# Antibody Fv design against the mRNA interferase RelE/StbE

Target, the mRNA interferase RelE/StbE from Pasteurellaceae: MTYSLVLSSTFTKMFKRIDIRQGERILAFLLDNIDGCEDPRAHGKQLKGELRDKWSYRIGDYRVLASIDDGVVTVTATEVDHRKQVYKRR

Starting Fv, with heavy (HC) and light (LC) chains each numbered sequentially: VH: EVQLVQSGAEVKKPGESLNISCKASGYNFAKYVTAWVRQLPGKGLEWMGIIYPEVGFIRYSPSFQGQVTISADKSISTAYLQWRSLKASDSAVYYCARLIRREKALDLWGRGTLVTVSS VL: QSVLTQPPSVSGAPGQRVTISCAGSSSNIGADTKVYWYQQLPGTAPKLLIYGNDKRPSGVPDRFSGSKSGTSASLAITGLQAEDEADYYCQSYDGSSSFNLVFGTGTKVTVL

Folding the sequences together gives this model.
Amino acid sequence: MTYSLVLSSTFTKMFKRIDIRQGERILAFLLDNIDGCEDPRAHGKQLKGELRDKWSYRIGDYRVLASIDDGVVTVTATEVDHRKQVYKRR
Amino acid sequence: EVQLVQSGAEVKKPGESLNISCKASGYNFAKYVTAWVRQLPGKGLEWMGIIYPEVGFIRYSPSFQGQVTISADKSISTAYLQWRSLKASDSAVYYCARLIRREKALDLWGRGTLVTVSS
Amino acid sequence: QSVLTQPPSVSGAPGQRVTISCAGSSSNIGADTKVYWYQQLPGTAPKLLIYGNDKRPSGVPDRFSGSKSGTSASLAITGLQAEDEADYYCQSYDGSSSFNLVFGTGTKVTVL
């Protein structure tokens, strides 16, 4: 059972603000490790509190927040930002 | 029927603009990285740049930065390579190729577009 | 721009073994990146021959094999056939980047 990667519109908007070198690292991680993987949870950490239904992937100083849906075998990357910004309440 | 179909051969003069295309069929174009590769007459393959259409990410080879523009239109599954002002030294065959995601190999190639620039 | 160095040509008689070297550097092949090989028959587009250092796509004969050691890679063709007369290119990535491709200079294989 392999998971498909989906990038949300919010992720795409946030991604465009990231400099090209960091964006390259983030995309490489998602495409190489998350899309088509058997265990998306092994690559990240489950968040706590209000975000406990989300997972976080670390790429340097950046974080990708994601939802993992085992029913449709999908990982949805919902947000990406610098670690100091991505967890702020919105 | 998984393929990349490139636009036809071009005969141009120096100073003219050009836009060549690469249309994907049989797969989800936006989900794959597409590369452009130049081959000068009698020479080897040169990587020019890549585009990942899902998020509009583009990376140019340093040798081609500022020399060409790479773009894509997801709605028609097409990548583009554009010149504002052609030089005779741009005479070459230009390939597009798909980068497969996990293996990171160029597994699918277009047939190439021959561009001839002469006065 | 980085380039991977290959001999300009190699030749062999039918049935013989030829090897093509691909010399890189610490910033590409030596940075533990994967090596890929492409075959370009005369007048045609390149075709993927080897990926991930040593893996063959479906339809590529097992007489083609790849290897990697240190900053270099090698393609071996055993049982050389007339149809193997082509140009061969190695390709890798600069550093750990999946988006910064580096091609080899190309090697013409001639079957005598």
């Amino acid at each position: 059972m392999t998971y498909s990667l989906v990038l949300s519109s919010t992720f795409t908007k946030m991604f465009k603000r990231i400099d090209i070198r960091q964006g390259e690292r983030i995309l490489a991680f998602l495409l190489d490790n998350i899309d088509g993987c058997e265990d998306p949870r092994a690559h990240g950490k489950q968040l706590k509190g209000e975000l406990r239904d989300k997972w976080s992937y670390r790429i340097g100083d950046y974080r990708v927040l994601a939802s993992i849906d085992d029913g449709v075998v999908t990982v949805t990357a919902t947000e990406v930002d610098h670690r100091k910004q991505v967890y702020k309440r919105r | 029927e998984v393929q990349l179909v490139q636009s036809g051969a071009e005969v141009k003069k120096p100073g003219e603009s050009l836009n060549i295309s690469c249309k994907a069929s049989g797969y989800n174009f936006a989900k794959y990285v597409t590369a452009w590769v130049r081959q000068l007459p009698g020479k080897g393959l040169e990587w020019m740049g890549i585009i990942y259409p899902e998020v509009g990410f583009i990376r140019y080879s340093p040798s081609f930065q500022g020399q060409v523009t790479i773009s894509a239109d997801k709605s028609i599954s097409t990548a583009y390579l554009q010149w504002r002002s052609l030089k005779a030294s741009d005479s070459a065959v230009y390939y597009c190729a798909r980068l497969i995601r996990r293996e990171k190999a160029l597994d699918l190639w277009g047939r190439g577009t021959l561009v001839t620039v002469s006065s | 721009q980085s380039v991977l160095t290959q001999p300009p040509s190699v030749s062999g008689a039918p049935g013989q073994r030829v090897t093509i070297s691909c010399a890189g550097s610490s910033s590409n092949i030596g940075a533990d990146t994967k090596v890929y090989w492409y075959q370009q028959l005369p007048g045609t587009a390149p075709k993927l021959l080897i990926y991930g250092n040593d893996k063959r796509p479906s339809g590529v004969p097992d007489r083609f094999s790849g290897s990697k050691s240190g900053t270099s890679a090698s393609l071996a063709i055993t049982g050389l056939q007339a149809e193997d007369e082509a140009d061969y290119y190695c390709q890798s990535y600069d550093g750990s980047s999946s988006f910064n491709l580096v091609f080899g200079t190309g090697t013409k294989v001639t079957v005598l």

All structures here were computed rather than measured, so every effect on binding is a prediction.

## The CDR loops around target Leu31 and Phe15

Round 1 introduced HC V33L in CDR-H1, where the original valine only grazed target Leu31. The mutant outperformed the starting design in silico and became the baseline.

The leucine also made only marginal contact with target Leu31, and the clearer changes lay elsewhere. HC Arg102 gained a hydrogen bond to target Ser4 and a salt bridge to target Asp35, and it packed against target Gly36 instead of bonding to its backbone. HC Lys31 lost its hydrogen bond to target Leu5, and HC Arg101 stopped packing against target Asp35. The larger side chain may have acted indirectly, by shifting neighboring loops.

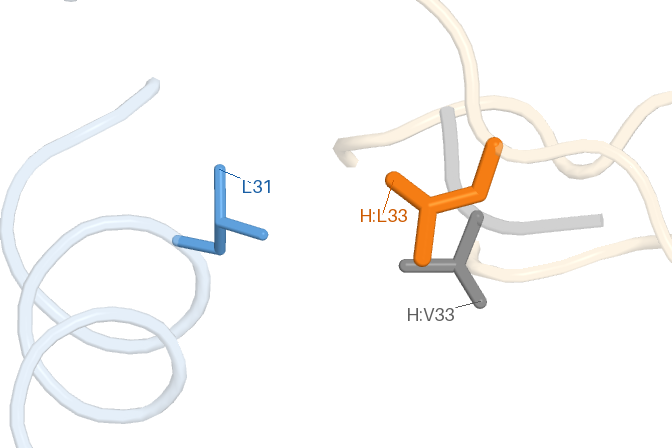
HC V33L beside target Leu31, with the old side chain in gray, the new one in orange and the target in blue. The close-ups each come from a single predicted structure, whose polar contacts are dashed; a bond that most other predictions lack is treated as absent in the text.

Round 2 tested LC G95S, at a CDR-L3 glycine with no consistent target contact. In silico, the result was level with the baseline, and the glycine stayed. The serine did not engage the target either, which probably explains why adding a small polar side chain mattered so little.

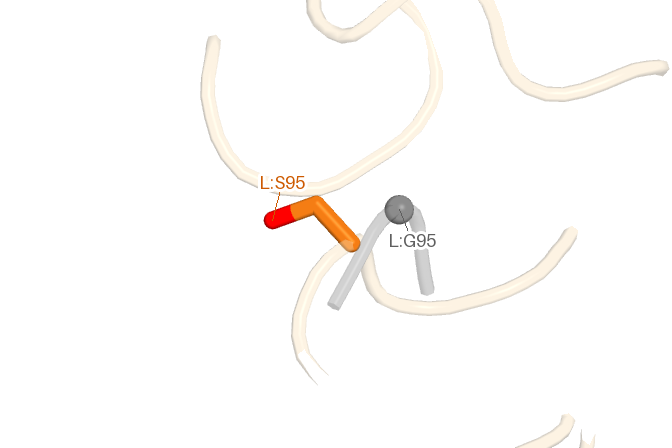
LC G95S, with no target residue near enough to be drawn.

Round 3 combined HC Y32R, V55L and K104R. HC Tyr32 in CDR-H1 had no lasting contact, HC Val55 in CDR-H2 rested on target Phe15 and Leu27, and HC Lys104 in CDR-H3 formed a salt bridge with target Asp32. Together the mutations outperformed the baseline in silico, and all three were carried forward.

HC Leu55 lay against target Leu7, Phe11, Thr12 and Phe15, a largely hydrophobic patch where a strand meets a helix. HC Arg104 kept the salt bridge, while HC Arg32 just brushed target Asp35. Elsewhere, HC Lys31 regained its bond to target Leu5 and HC Phe57 gained contact with target Phe15. HC Tyr52 lost contact with target Leu7, and HC Arg102 gave up its bond to target Ser4 and its salt bridge to target Asp35. Better filling of the patch by leucine is a plausible explanation, but no mutation was tested alone, so none can take the credit.

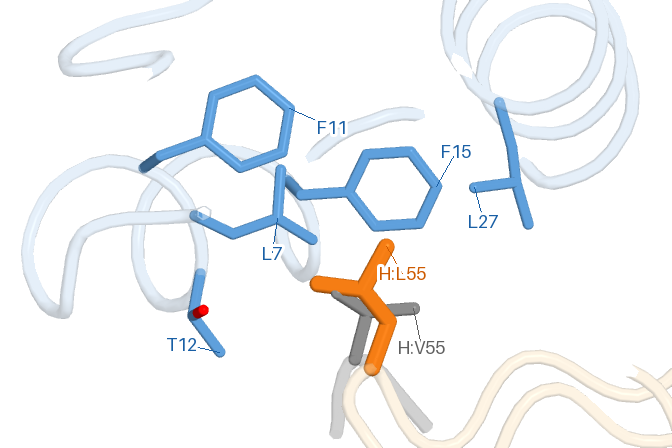
HC V55L among target Leu7, Phe11, Thr12, Phe15 and Leu27.

## The target strand and the neighboring helices

In round 4, HC K31G removed the side chain of a CDR-H1 lysine that hydrogen-bonded to the backbone of target Leu5. The variant performed much like the baseline in silico and was not adopted. Glycine lacked that bond and only skimmed target Asp35, while HC Arg101 lost contact with target Leu31. The bond to the strand therefore seemed to contribute little.

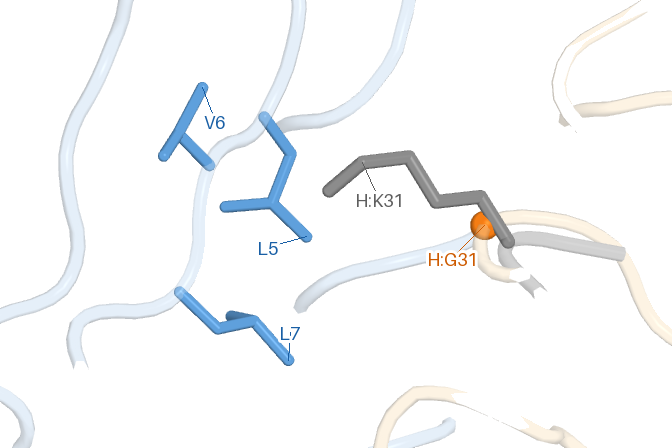
HC K31G next to target Leu5, Val6 and Leu7.

Round 5 made HC L55Y, replacing the leucine that sat against target Leu7, Phe11, Thr12 and Phe15. This design underperformed in silico by a wide margin, so leucine was retained.

Tyrosine contacted target Leu7 and Leu27 but no longer Phe11, Thr12 or Phe15. The adjacent HC Glu54 also came away from target Leu7, although HC Arg59 gained packing against target Glu24. A rigid ring with a polar hydroxyl was probably too bulky, or poorly shaped, for a site that had accommodated valine and leucine.

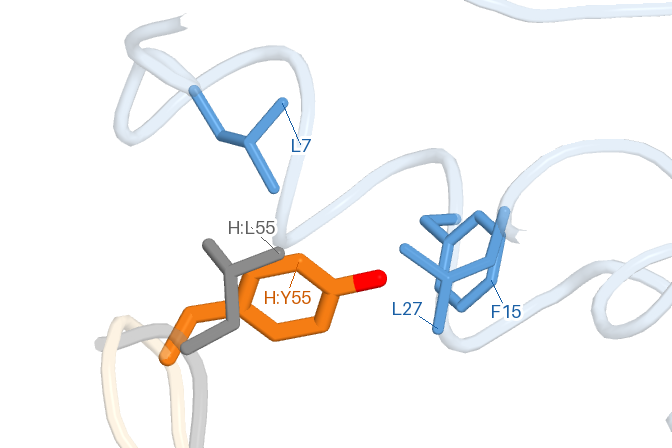
HC L55Y with target Leu7, Phe15 and Leu27, the old binder superimposed on the new pose.

Round 6 brought in HC A105G, at a CDR-H3 alanine that made no persistent contact with the target. Having outperformed the baseline in silico, the mutant took its place.

The glycine stayed clear of the target too. In CDR-H2, however, HC Leu55 reached target Leu27, HC Phe57 reached target Gly23 and HC Arg59 reached target Ile20. Meanwhile HC Arg101 lost contact with target Leu31. Glycine allows more backbone conformations and may have let the Fv settle differently, but contacts at the mutated position did not explain the gain.

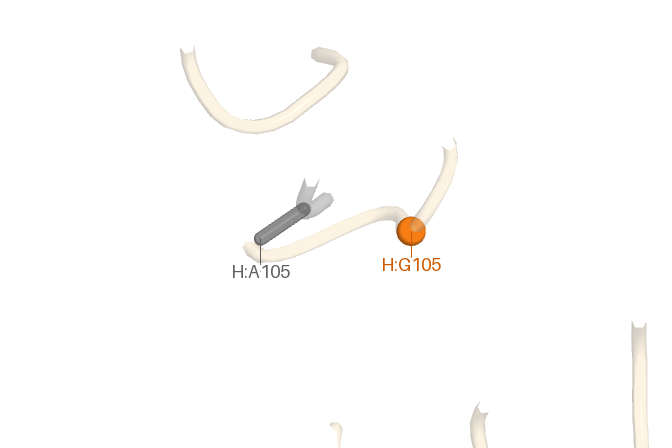
HC A105G, with no target residue close enough to show.

## CDR-L3 and CDR-H3 along target Glu24 to Gly36

The mutation in round 7 was LC F99L. This CDR-L3 phenylalanine lay across target Glu24, Leu27 and Ala28, and its backbone hydrogen-bonded to Glu24. Performance in silico hardly moved, and the baseline stood.

Leucine preserved both the bond and the packing at target Glu24 but fell short of Leu27 and Ala28. HC Leu55 also lost contact with target Leu27. The extra surface covered by the ring was apparently dispensable.

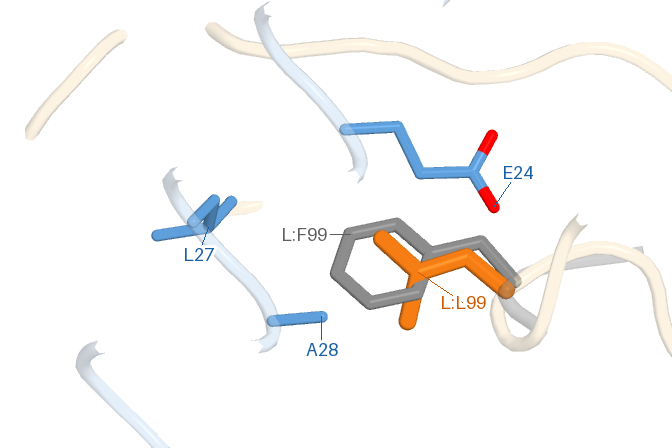
LC F99L facing target Glu24, Leu27 and Ala28.

Round 8 tried HC R102K in CDR-H3. The arginine leaned on target Asp32 and hydrogen-bonded to the backbone of target Asp32, Asp35 and Gly36, where a helix runs into a loop. The lysine variant roughly matched the baseline in silico and was set aside.

Lysine still packed against target Asp32 but made none of the backbone bonds. Arginine's guanidinium group is well suited to bridging nearby carbonyls, yet that network seemed to add little here.

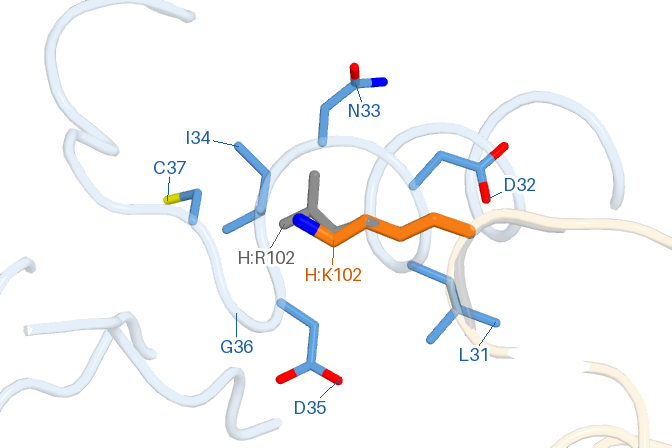
HC R102K alongside target residues Leu31 through Cys37.

Round 9 applied HC R102G to the same arginine, with its packing at target Asp32 and its bonds to the target backbone. The design neither outperformed nor underperformed in silico, and arginine remained.

Glycine made only glancing contact with target Leu31 and Asp32. Taken with the lysine result, this suggested that the position depended little on hydrogen bonds, positive charge or side-chain bulk.

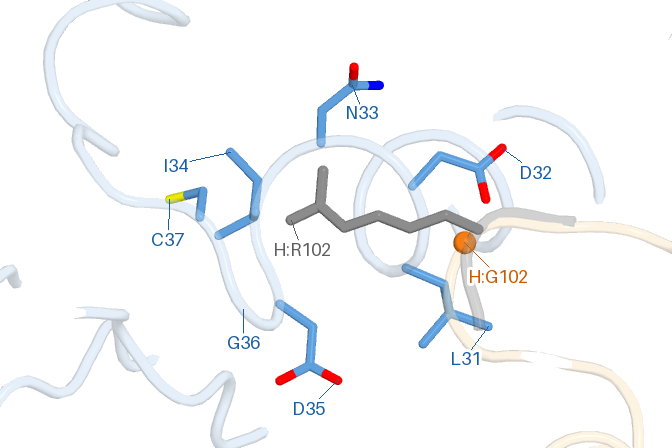
HC R102G with the target segment from Leu31 to Cys37.

## The target surface around Leu27, Glu24 and Leu7

Round 10 examined HC Y52R in CDR-H2, where the tyrosine ring rested against target Leu27 and Leu31. In silico the mutant underperformed the baseline, and it was dropped.

Arginine touched the same leucines, but HC Leu33 lost its packing against target Leu31 and HC Phe57 moved off target Gly23. A flexible, charged side chain was probably a poorer partner for this nonpolar surface than a flat ring. Reaching the same residues did not guarantee an equally favorable predicted interaction.

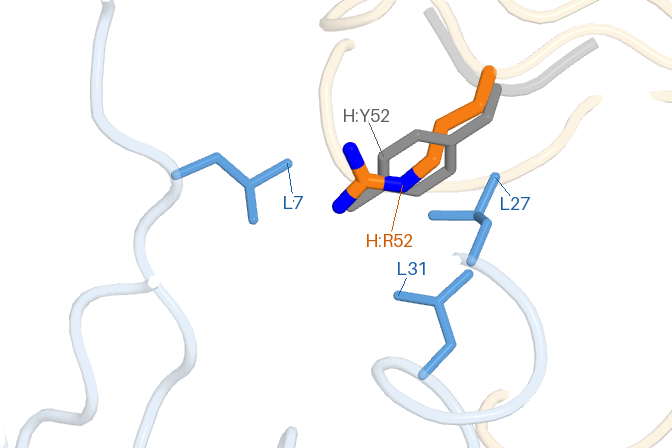
HC Y52R near target Leu7, Leu27 and Leu31.

In round 11, HC F57Y added a hydroxyl to the CDR-H2 ring that contacted target Phe15, Ile20, Gly23, Glu24 and Leu27. The two designs were about even in silico, so phenylalanine was kept.

Tyrosine retained all of that packing and added hydrogen bonds to the backbone of target Ile20 and Glu24. A hydroxyl must give up bonds to water when it enters an interface, so the new bonds may only have repaid that cost.

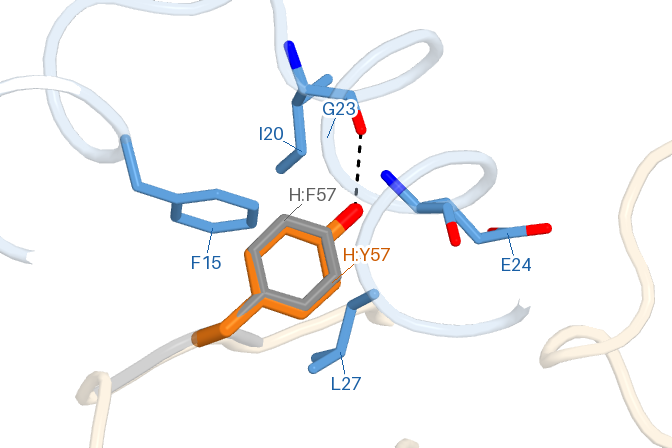
HC F57Y amid target Phe15, Ile20, Gly23, Glu24 and Leu27.

Round 12 joined HC K31Y and R59M with LC S97E. HC Lys31 had bonded to the backbone of target Leu5, and LC Ser97 in CDR-L3 to target Glu24. HC Arg59 in CDR-H2 had packed against target Ile20 and Glu24, forming a salt bridge with the latter. The combination was on a par with the baseline in silico and was not carried forward.

HC Tyr31 lay along target Val6 and Leu7 and bonded to the Leu7 backbone. HC Met59 kept the packing without the salt bridge, and LC Glu97 paired with target Arg25. LC Ser98 exchanged its backbone bond to target Glu24 for a side-chain one, while HC Leu55 lost contact with target Leu27. Gains and losses may have cancelled, or each mutation may have been nearly neutral.

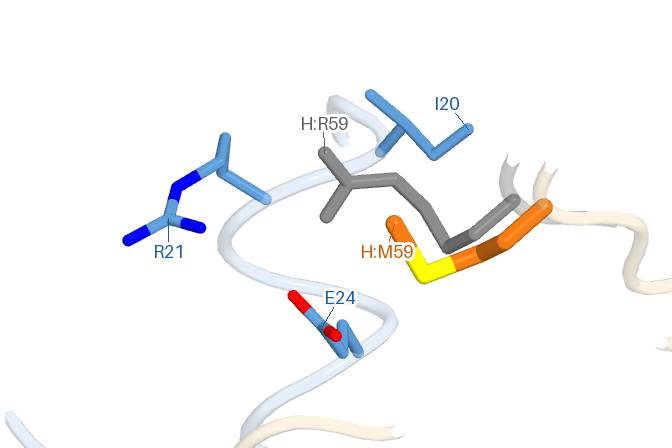
HC R59M beside target Ile20, Arg21 and Glu24.

Round 13 introduced LC F99Y, at the phenylalanine that covered target Glu24, Leu27 and Ala28 and bonded to Glu24 through its backbone. No clear difference emerged in silico, leaving the baseline unchanged.

Tyrosine reproduced those contacts, although HC Leu55 again slipped off target Leu27. Since phenylalanine, leucine and tyrosine fared alike, the position appeared tolerant of different sizable, mostly nonpolar side chains.

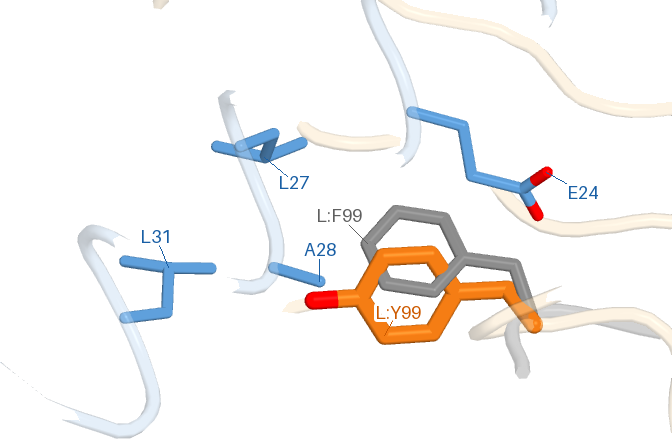
LC F99Y with target Glu24, Leu27, Ala28 and Leu31.

Round 14 grouped HC I58F, R59H and R101Y. In CDR-H2, HC Ile58 had scarcely reached target Ile20, while HC Arg59 packed against target Ile20 and Glu24 and formed a salt bridge with Glu24. In CDR-H3, HC Arg101 had a salt bridge to target Asp35. The triple mutant underperformed in silico and was discarded.

HC Phe58 remained at the fringe of target Ile20. HC His59 hydrogen-bonded to and packed against target Glu24, and HC Tyr101 did likewise with target Asp35, also bonding to the backbone of Asp35 and Gly36. Both salt bridges were gone, as were the links from HC Leu55 to target Leu27, HC Arg102 to target Gly36 and LC Ser97 to target Glu24.

Removing two positive charges opposite acidic residues may have been costly, though the design with HC Met59 had managed without one of them. The bulkier HC Phe58 could also have contributed, and the effects could not be separated.

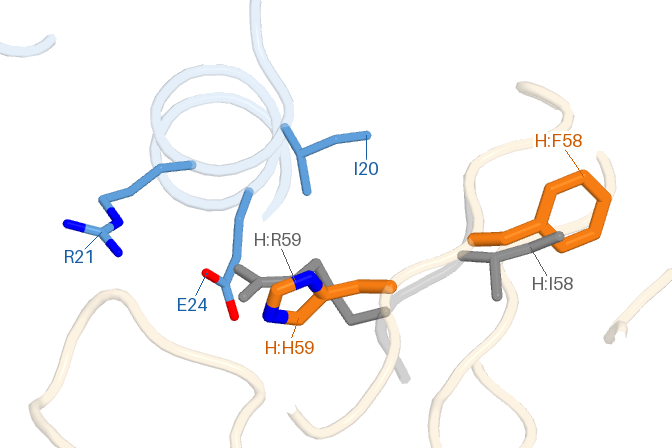
HC R59H and I58F near target Ile20, Arg21 and Glu24.

Round 15 tested HC L55I. The leucine contacted target Leu7, Phe11, Thr12, Phe15 and Leu27, and its backbone hydrogen-bonded to target Lys16. Isoleucine gave a comparable result in silico, and leucine stayed in the baseline.

The new side chain held on to target Leu7, Thr12, Phe15 and Leu27, without the Phe11 contact or the Lys16 bond. HC Glu54 gained a hydrogen bond to the backbone of target Leu7. Set against the tyrosine result, this suggested that a moderately sized aliphatic group reaching target Thr12 and Phe15 mattered more than its exact branching.

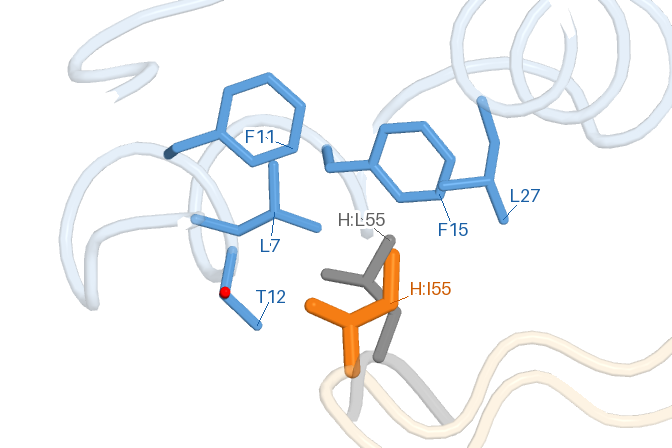
HC L55I among target Leu7, Phe11, Thr12, Phe15 and Leu27.

## The whole interface

The best design overall was the baseline set in round 6, carrying HC Y32R, V33L, V55L, K104R and A105G with an unchanged LC. It far outperformed the starting Fv in silico, and its interface was predicted with confidence.

Final Fv sequence: VH: EVQLVQSGAEVKKPGESLNISCKASGYNFAKRLTAWVRQLPGKGLEWMGIIYPELGFIRYSPSFQGQVTISADKSISTAYLQWRSLKASDSAVYYCARLIRRERGLDLWGRGTLVTVSS VL: QSVLTQPPSVSGAPGQRVTISCAGSSSNIGADTKVYWYQQLPGTAPKLLIYGNDKRPSGVPDRFSGSKSGTSASLAITGLQAEDEADYYCQSYDGSSSFNLVFGTGTKVTVL

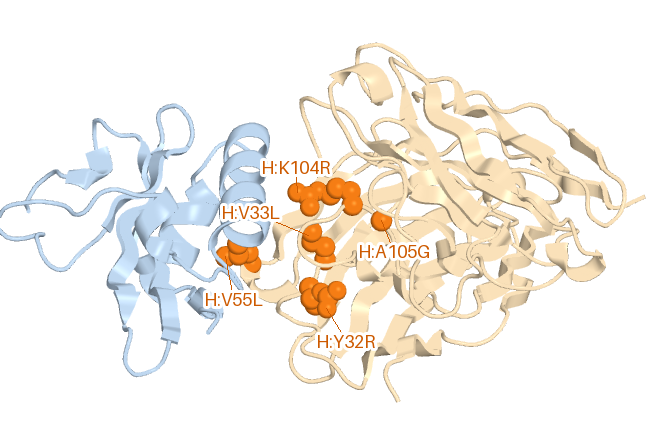
The whole final complex, with the target in pale blue, the binder in pale orange and side chains that differ from the start as orange spheres.

The predictions favored a nonpolar core built on CDR-H2. That meant leucine or isoleucine at HC 55 against target Leu7, Thr12 and Phe15, tyrosine at HC 52 over target Leu27 and Leu31, and phenylalanine or tyrosine at HC 57 between target Phe15 and Glu24. Leucine at HC 33 and glycine at HC 105 were also favored, possibly for their effects on loop placement.

Around that core, the preferred model placed arginines at HC 59, 101 and 104 opposite target Glu24, Asp35 and Asp32, respectively, with LC 97 to 99 hydrogen-bonding to target Glu24. HC 31, HC 102, LC 95 and LC 99 tolerated the substitutions tried, and extra hydrogen bonds alone did not ensure better predicted binding. The predictions argued most strongly against tyrosine at HC 55. They also disfavored arginine at HC 52, and the loss of both arginines at HC 59 and 101 in combination with phenylalanine at HC 58.